Client: Which surface does this small helical binder cover? The target is an HTH MarR-type domain-containing protein from Flavihumibacter.

Target sequence: MSNKTAVQSRLSDVIFYSIDKAIRSYRQYAQKQIRENGFDITIDQWLVLQALVENPGIKQQDLAEMVFKDNASVTRIIDLLVTNGFLERTVHATDRRKTNLTITNKAVNMLESMKPVIAANRRIALKEVSAADIQTVKRVLEQIAENCKR

Starting binder: MSERELVAEFFEELARIVEEYRDKGDPKGAARALAKALKEFLKKHPDLSFDATRFLRAVTTHFADMLLNGRSVEQVLRSIANRARYFREEPQ

Computed backbone of the complex, before any changes:
């Protein structure tokens, strides 16, 4: 069996290609469902809002890491969320060079109304994927991430 | 009647109200009717959990906002139907 030419290393045989394809497919699907259900935010904007709900007072650097974006990208998302009334910036109580991010009632209401859409997106994407398989996949992905740390 | 069944019935009520405003060109009237329906429903069902009450306020506000922001009655009706279906299909 030959395995030494570039032609033998198909993209479909690379687990990381499969991972990327799955997440890109899910994100496209989820964004479509968000738009079709009348929400005018992107899935990345949703992720930033959700992370802020779960982690009040989180520093922007940690927020960026949590949502898998660089600081510049997160800044642009935050600016859009502020402009659209989902976030407010306030001056940090102990460091005037820093700002605090506060989630507005508009954002809280929107996130609450989105819950069934978000839950359905996940349920449909995981249709016929067992709980055991999900746990195995989570463990494998966590190990891959750990192996790639320097 | 279970809380889940009550929520599903309220989605049907919202849809009936939105349908009544088809072709009226009155999104503010439709939004007010949705708000009124919510108030009456919550008064009728004071035993609803805090979480259910919060959820019903949020979805009713969202549908009213869709109307006030120029979404068509058809788009709003489809969104209501989607939410009702998703809610009924969730595992218990």
């Amino acid at each position: 069996m030959s395995n030494k030419t570039a032609v033998q290393s198909r993209l479909s045989d690379v687990i990381f290609y499969s991972i990327d394809k799955a997440i890109r497919s899910y994100r496209q699907y989820a964004q479509k469902q968000i738009r079709e259900n009348g929400f005018d935010i992107t899935i990345d904007q949703w992720l930033v809002l959700q992370a802020l709900v779960e982690n009040p007072g989180i520093k922007q650097q940690d927020l960026a890491e949590m949502v898998f974006k660089d600081n510049a990208s997160v800044t642009r998302i935050i600016d859009l969320l502020v402009t659209n009334g989902f976030l407010e910036r306030t001056v940090h109580a102990t460091d005037r060079r820093k700002t605090n991010l506060t989630i507005t009632n508009k954002a809280v209401n929107m996130l609450e109304s989105m819950k069934p859409v978000i839950a359905a997106n996940r349920r449909i994407a995981l249709k016929e994927v067992s709980a055991a398989d999900i746990q195995t996949v989570k463990r494998v992905l966590e190990q891959i991430a750990e192996n790639c740390k320097r | 009647m279970s809380e889940r069944e009550l929520v599903a019935e309220f989605f049907e009520e919202l849809a009936r109200i939105v349908e009544e405003y088809r072709d009226k060109g009155d999104p503010k009237g439709a939004a007010r009717a949705l708000a009124k329906a919510l108030k009456e429903f919550l008064k009728k069902h004071p035993d609803l959990s805090f979480d259910a009450t919060r959820f019903l306020r949020a979805v009713t506000t969202h549908f009213a906002d869709m109307l006030l922001n120029g979404r068509s009655v058809e788009q709003v009706l489809r969104s209501i139907a989607n939410r009702a279906r998703y809610f009924r299909e969730e595992p218990q």

Consultant: It covers two neighboring stretches of the target: a helix end and loop from Arg35 to Asp40, and a helical face from Asn109 to Arg123. The binder meets them mainly with its third and fourth helices. Every structure and binding effect here is a computed estimate, plausible but unmeasured.

Client: Take R71S. Binder Arg71, in a loop, rests against target Gly38 and forms a salt bridge with Asp40. What happens?

Consultant: Predicted affinity falls, and the variant has no reliable pose. Serine is short and uncharged, so losing the pairing with Asp40 is a likely cause.

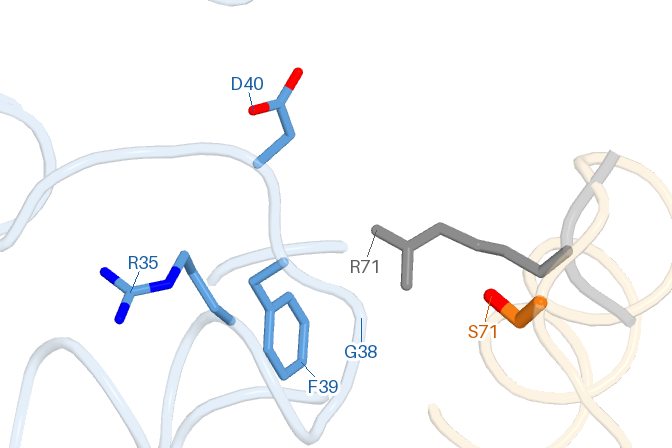
R71S beside target Gly38 and Asp40, with the old side chain gray, the new one orange and target residues blue. The close-ups each come from a single predicted structure, whose polar contacts are dashed; the text goes by what most predictions agree on, which may be fewer bonds.

Client: What about M66E? Met66, on the binder's third helix, lies against target Gly38.

Consultant: That is predicted to be very harmful, leaving the binder's placement uncertain. Glutamate probably fares badly because it replaces a greasy contact with a negative charge near the target's Asp40.

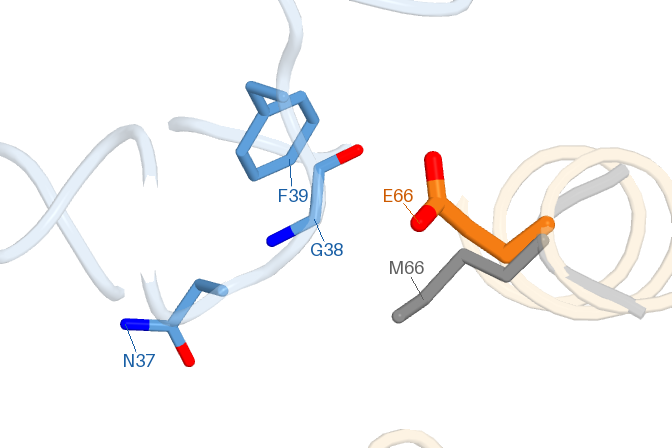
M66E laid onto the earlier design's pose, with target Asn37, Gly38 and Phe39.

Client: And N82H? On the binder's fourth helix, Asn82 hydrogen-bonds to target Asn37.

Consultant: The variant is expected to be a weaker binder. There is no dependable pose to inspect, though the bulkier ring may be unable to reproduce that bond.

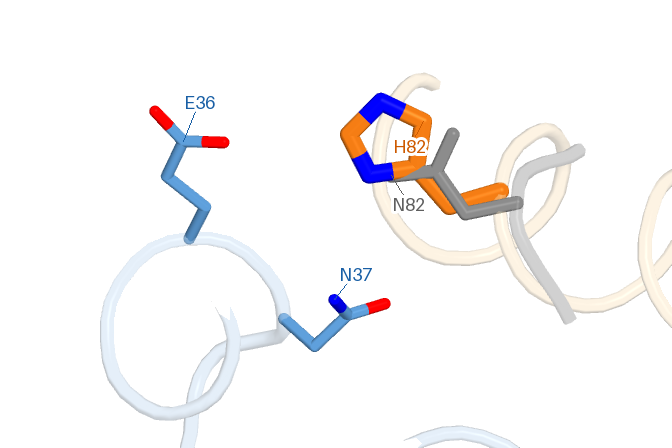
N82H with target Glu36 and Asn37.

Client: How does F11L fare? Phe11 sits in the binder's first helix and makes no steady target contact.

Consultant: Predicted affinity rises, and this becomes the running best. Leu11 also stays off the target, but binder Arg71 and Gln75 gain hydrogen bonds to the backbones of target Gly38 and Glu36, and binder Phe87 meets Pro116. Binder Ala58 loses Ser113, and Arg83 loses Val117. The smaller side chain may let the binder's helices settle differently.

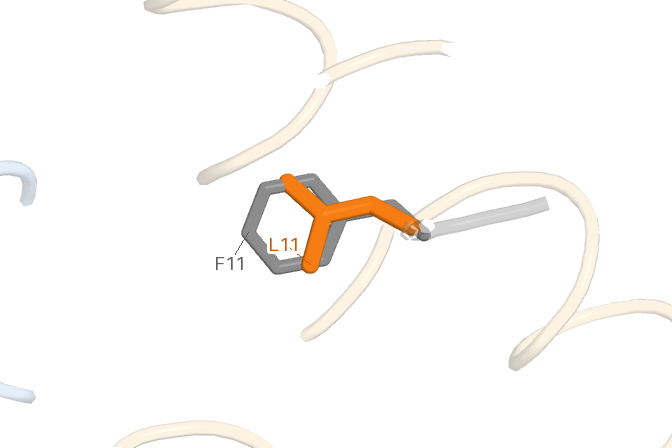
F11L, with no target residue close enough to draw.

Client: With Leu11 kept, what does R83K do? Binder Arg83, on helix four, touches target Phe39 and Pro116 and hydrogen-bonds to the Ser113 backbone.

Consultant: The predicted effect is negative. Lysine retains only the Pro116 contact. Positive charge alone seems insufficient; arginine's broad, flat end probably serves better for both packing and hydrogen bonding.

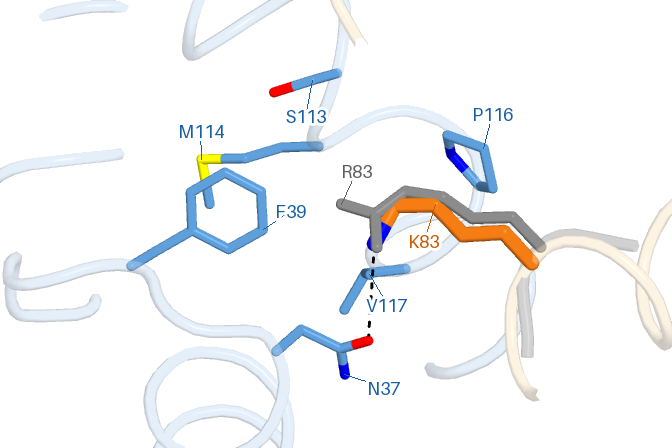
R83K with target Phe39, Ser113 and Pro116.

Client: Suppose we make F55Y. Phe55, on the binder's third helix, sits against target Pro116.

Consultant: Predicted affinity falls sharply. Tyrosine still touches Pro116, while binder Arg83 no longer does. The added hydroxyl may be too polar or bulky here, although the contacts hardly explain so large a drop.

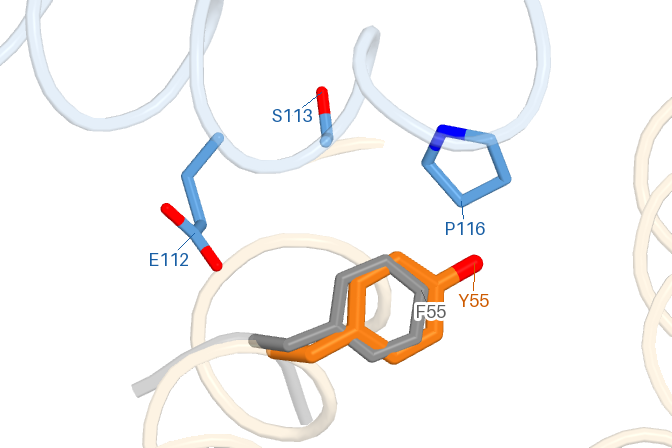
F55Y with target Glu112, Ser113 and Pro116.

Client: What of A58V, on the same helix? Binder Ala58 nestles against target Asn109 and Glu112.

Consultant: This is expected to be a much weaker binder, with no trustworthy pose. The two helices presumably approach too closely to admit valine's extra methyl groups.

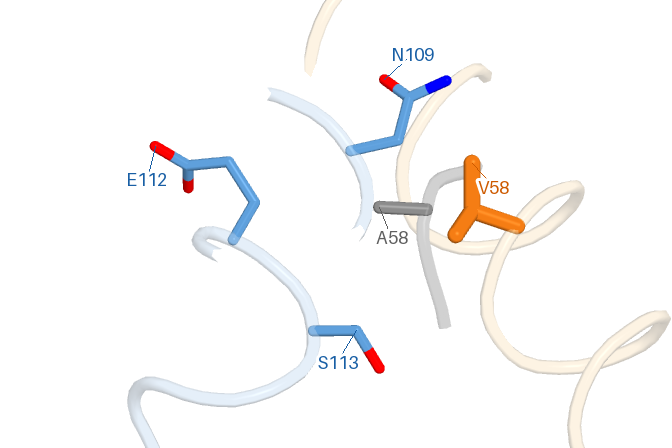
A58V with target Asn109, Glu112 and Ser113.

Client: And Q75R? Gln75, on the binder's fourth helix, hydrogen-bonds to the backbone of target Glu36.

Consultant: The mutation is predicted to be harmful. Arginine only grazes target Arg35 and Glu36, and binder Arg71 loses its bond to the Gly38 backbone. Glutamine's neutral amide seems better sized for this spot, and a positive charge near Arg35 may be unwelcome.

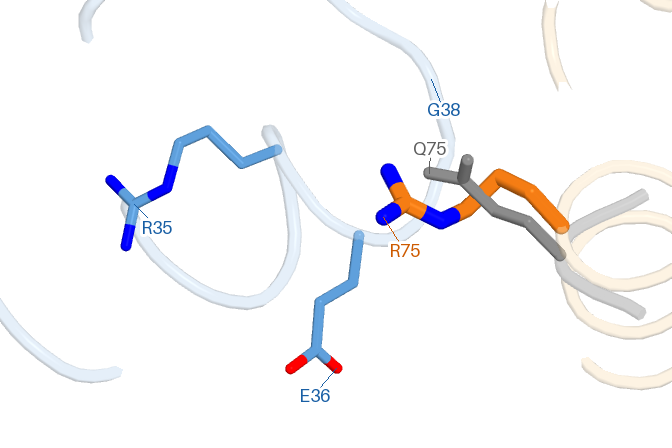
Q75R with target Arg35, Glu36 and Gly38.

Client: How about R83L, replacing the binder arginine that contacts target Phe39, Pro116 and the Ser113 backbone?

Consultant: Predicted affinity falls. Leucine merely brushes target Asn37, Ser113 and Val117. The backbone of binder Ala58 gains a hydrogen bond to Ser113, but binder Val59 loses that residue and Gln75 loses its Glu36 bond. Leucine is probably too short, and its side chain cannot hydrogen-bond.

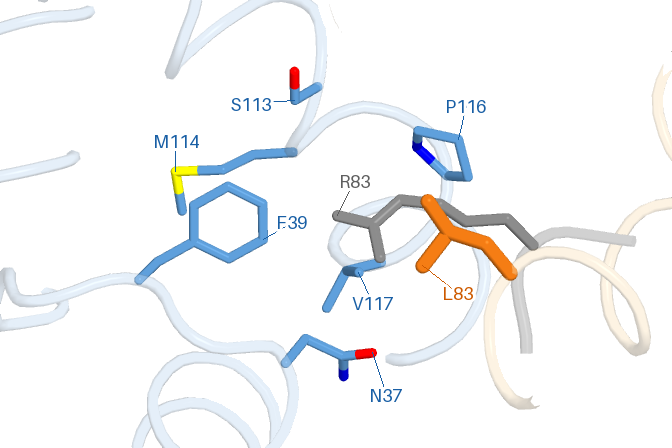
R83L with target Asn37, Ser113 and Val117.

Client: And R83Y, starting from the same arginine and the same three contacts?

Consultant: The predicted effect is strongly positive, making F11L/R83Y the running best. Tyrosine keeps the bond to the Ser113 backbone and lies against target Pro116 and Val117, giving up Phe39. Binder Met66 gains Asn37, Ala58 trades Asn109 for Ser113, and Val59 loses Ser113. A rigid ring with a hydroxyl tip likely suits this mix of nonpolar side chains and polar backbone.

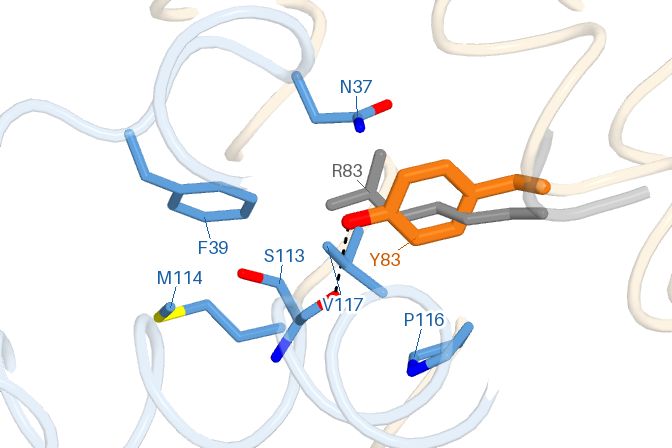
R83Y with target Ser113, Pro116 and Val117.

Client: On that background, what does E89D do? Glu89, in the binder's tail, forms a salt bridge with target Arg123.

Consultant: It is predicted to be harmless, with no real gain, so Glu89 stays. The shorter aspartate scarcely reaches Arg123. Either this peripheral bridge contributes little, or a nearby negative charge is enough.

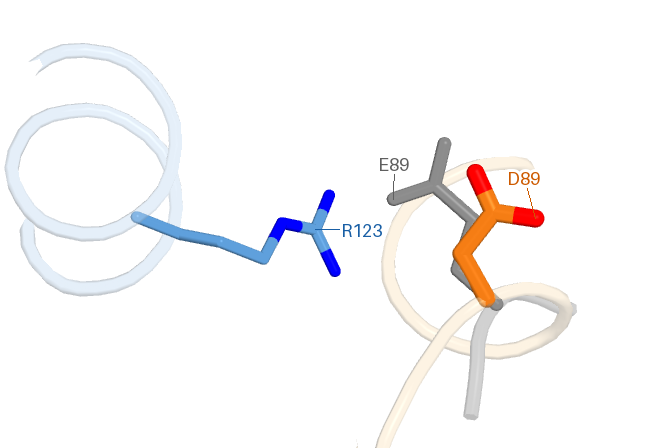
E89D with target Arg123.

Client: What about Y83F? Binder Tyr83 bonds to the target's Ser113 backbone and covers Pro116 and Val117.

Consultant: That is expected to be a weaker binder than the running best. Phenylalanine keeps Pro116 and Val117 and adds target Asn37 and Phe39, while binder Ala58 and Val59 regain Asn109 and Ser113, respectively. The hydrogen bond is gone, however. Since only the hydroxyl is removed, that bond appears to outweigh the extra packing.

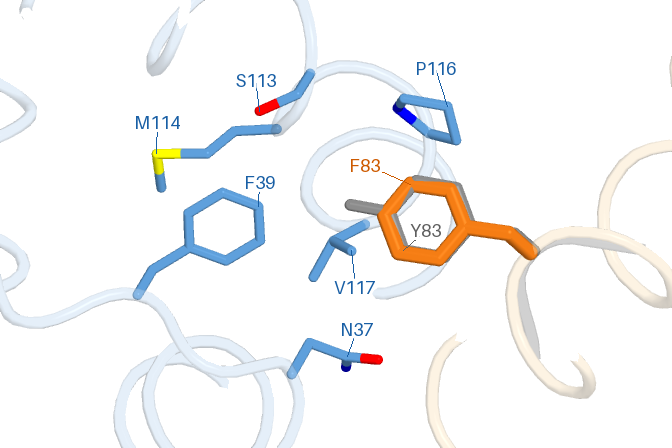
Y83F with target Phe39, Ser113, Pro116 and Val117.

Client: Consider H62Q. His62, on the binder's third helix, hydrogen-bonds to the backbone of target Asn37 and leans on Gly38 and Phe39.

Consultant: Predicted affinity falls steeply. Glutamine preserves the bond and the Phe39 contact but loses Gly38. Binder Arg54 abandons its salt bridge with target Glu112 for a hydrogen bond to Asn109, and binder Arg71 bonds to the Arg35 backbone. The flat ring may seat the binder on the loop in a way a flexible amide cannot.

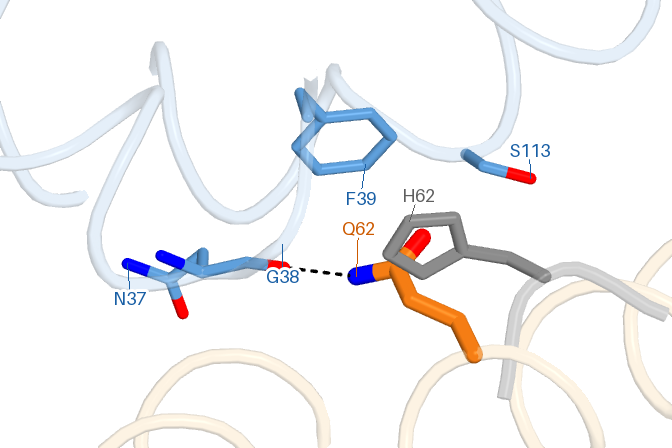
H62Q with target Asn37, Gly38 and Phe39.

Client: What does N82H do with Leu11 and Tyr83 present? Binder Asn82 still hydrogen-bonds to target Asn37.

Consultant: The predicted effect is about neutral, and Asn82 is retained. Histidine only skims target Gln33, Asn37, Val117 and Ala120. Perhaps the improved interface can spare a bond that the starting design relied on.

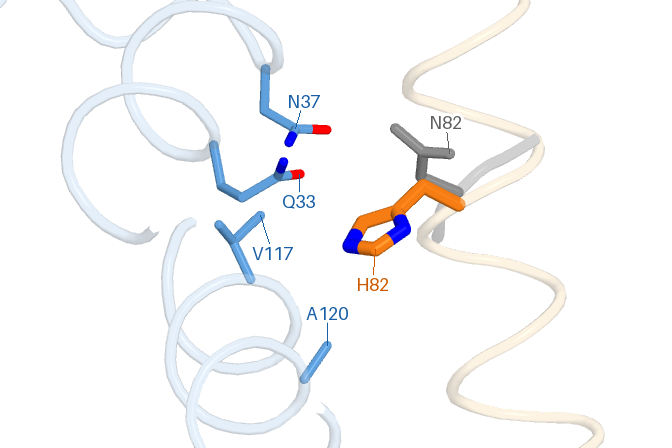
N82H with target Gln33, Asn37, Val117 and Ala120.

Client: And D51E? Asp51, on the binder's third helix, has only a glancing contact with target Glu112.

Consultant: Predicted affinity is essentially unchanged, so the running best stands. Glutamate remains just as marginal, and with the same charge it probably alters little that the target encounters.

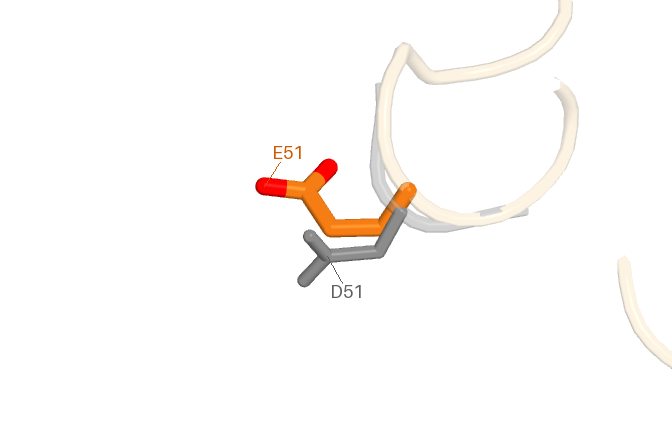
D51E, with no target residue near enough to draw.

Client: How does F55H fare, replacing the binder phenylalanine that rests on target Pro116?

Consultant: The predicted effect is negative. Histidine keeps Pro116 and adds a hydrogen bond to target Glu112. Binder Val59 gains Ser113, Tyr83 takes up Asn37 as Ser79 stops packing there, and Tyr86 trades Ala119 for Val117. Together with the tyrosine result, this suggests the site prefers a wholly nonpolar ring.

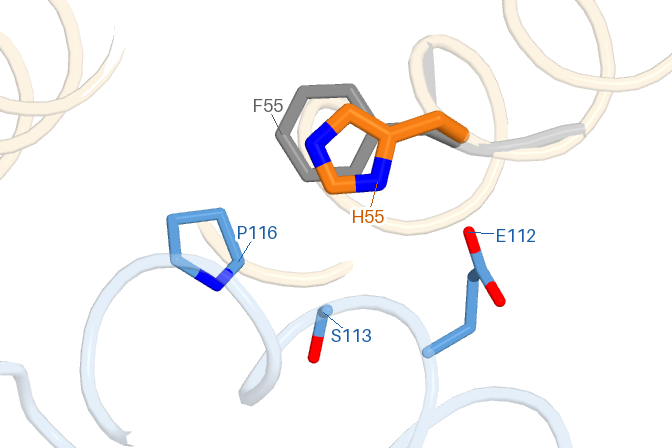
F55H with target Glu112, Ser113 and Pro116.

Client: What about A58Q? Binder Ala58 now fits against target Glu112 and Ser113.

Consultant: It is predicted to be severely harmful. Glutamine contacts target Asn109 instead, and binder Arg54 again swaps its Glu112 salt bridge for a bond to Asn109. Binder Val59 gains Ser113 and Arg71 bonds to the Arg35 backbone, without making up the loss. As with valine, there seems to be too little room.

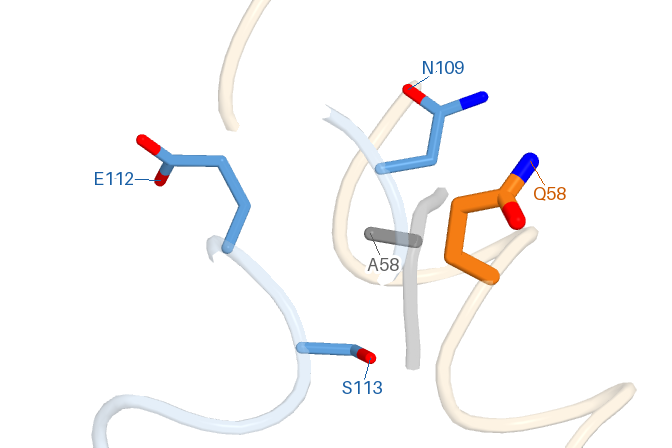
A58Q with target Asn109, Glu112 and Ser113.

Client: Which design comes out best overall?

Consultant: F11L/R83Y, which has a confidently modelled interface and is expected to be a much stronger binder than the starting design.

Its sequence: MSERELVAEFLEELARIVEEYRDKGDPKGAARALAKALKEFLKKHPDLSFDATRFLRAVTTHFADMLLNGRSVEQVLRSIANYARYFREEPQ

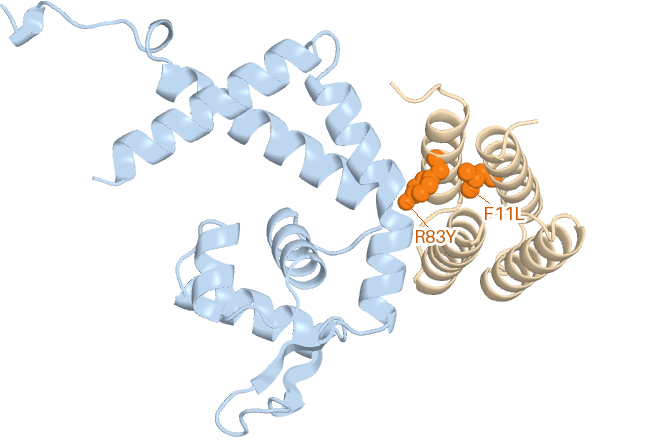
The final complex, with the target pale blue, the binder pale orange and the side chains changed by F11L/R83Y as orange spheres.

Client: So what does this target want from a binder?

Consultant: On the target's helical face, the predictions favor rings around Pro116: tyrosine at binder position 83, bonding to the Ser113 backbone, and nonpolar phenylalanine at 55. Binder Tyr86 and Phe87 also pack there, though neither is tested. Position 58 is best kept small, as alanine, beside binder Arg54's salt bridge to Glu112.

Around the target's loop, they favor binder His62 and Met66 against Gly38, Arg71 pairing with Asp40, and Gln75 bonding to the Glu36 backbone. Away from the interface, leucine is preferred to phenylalanine at 11. Binder positions 51 and 89 tolerate either acidic residue, while 82 accepts histidine only in the improved design.

They disfavor bulk at binder position 58, polar rings at 55, glutamine at 62, glutamate at 66, serine at 71, arginine at 75, and side chains at 83 that give up the bond to the target's backbone.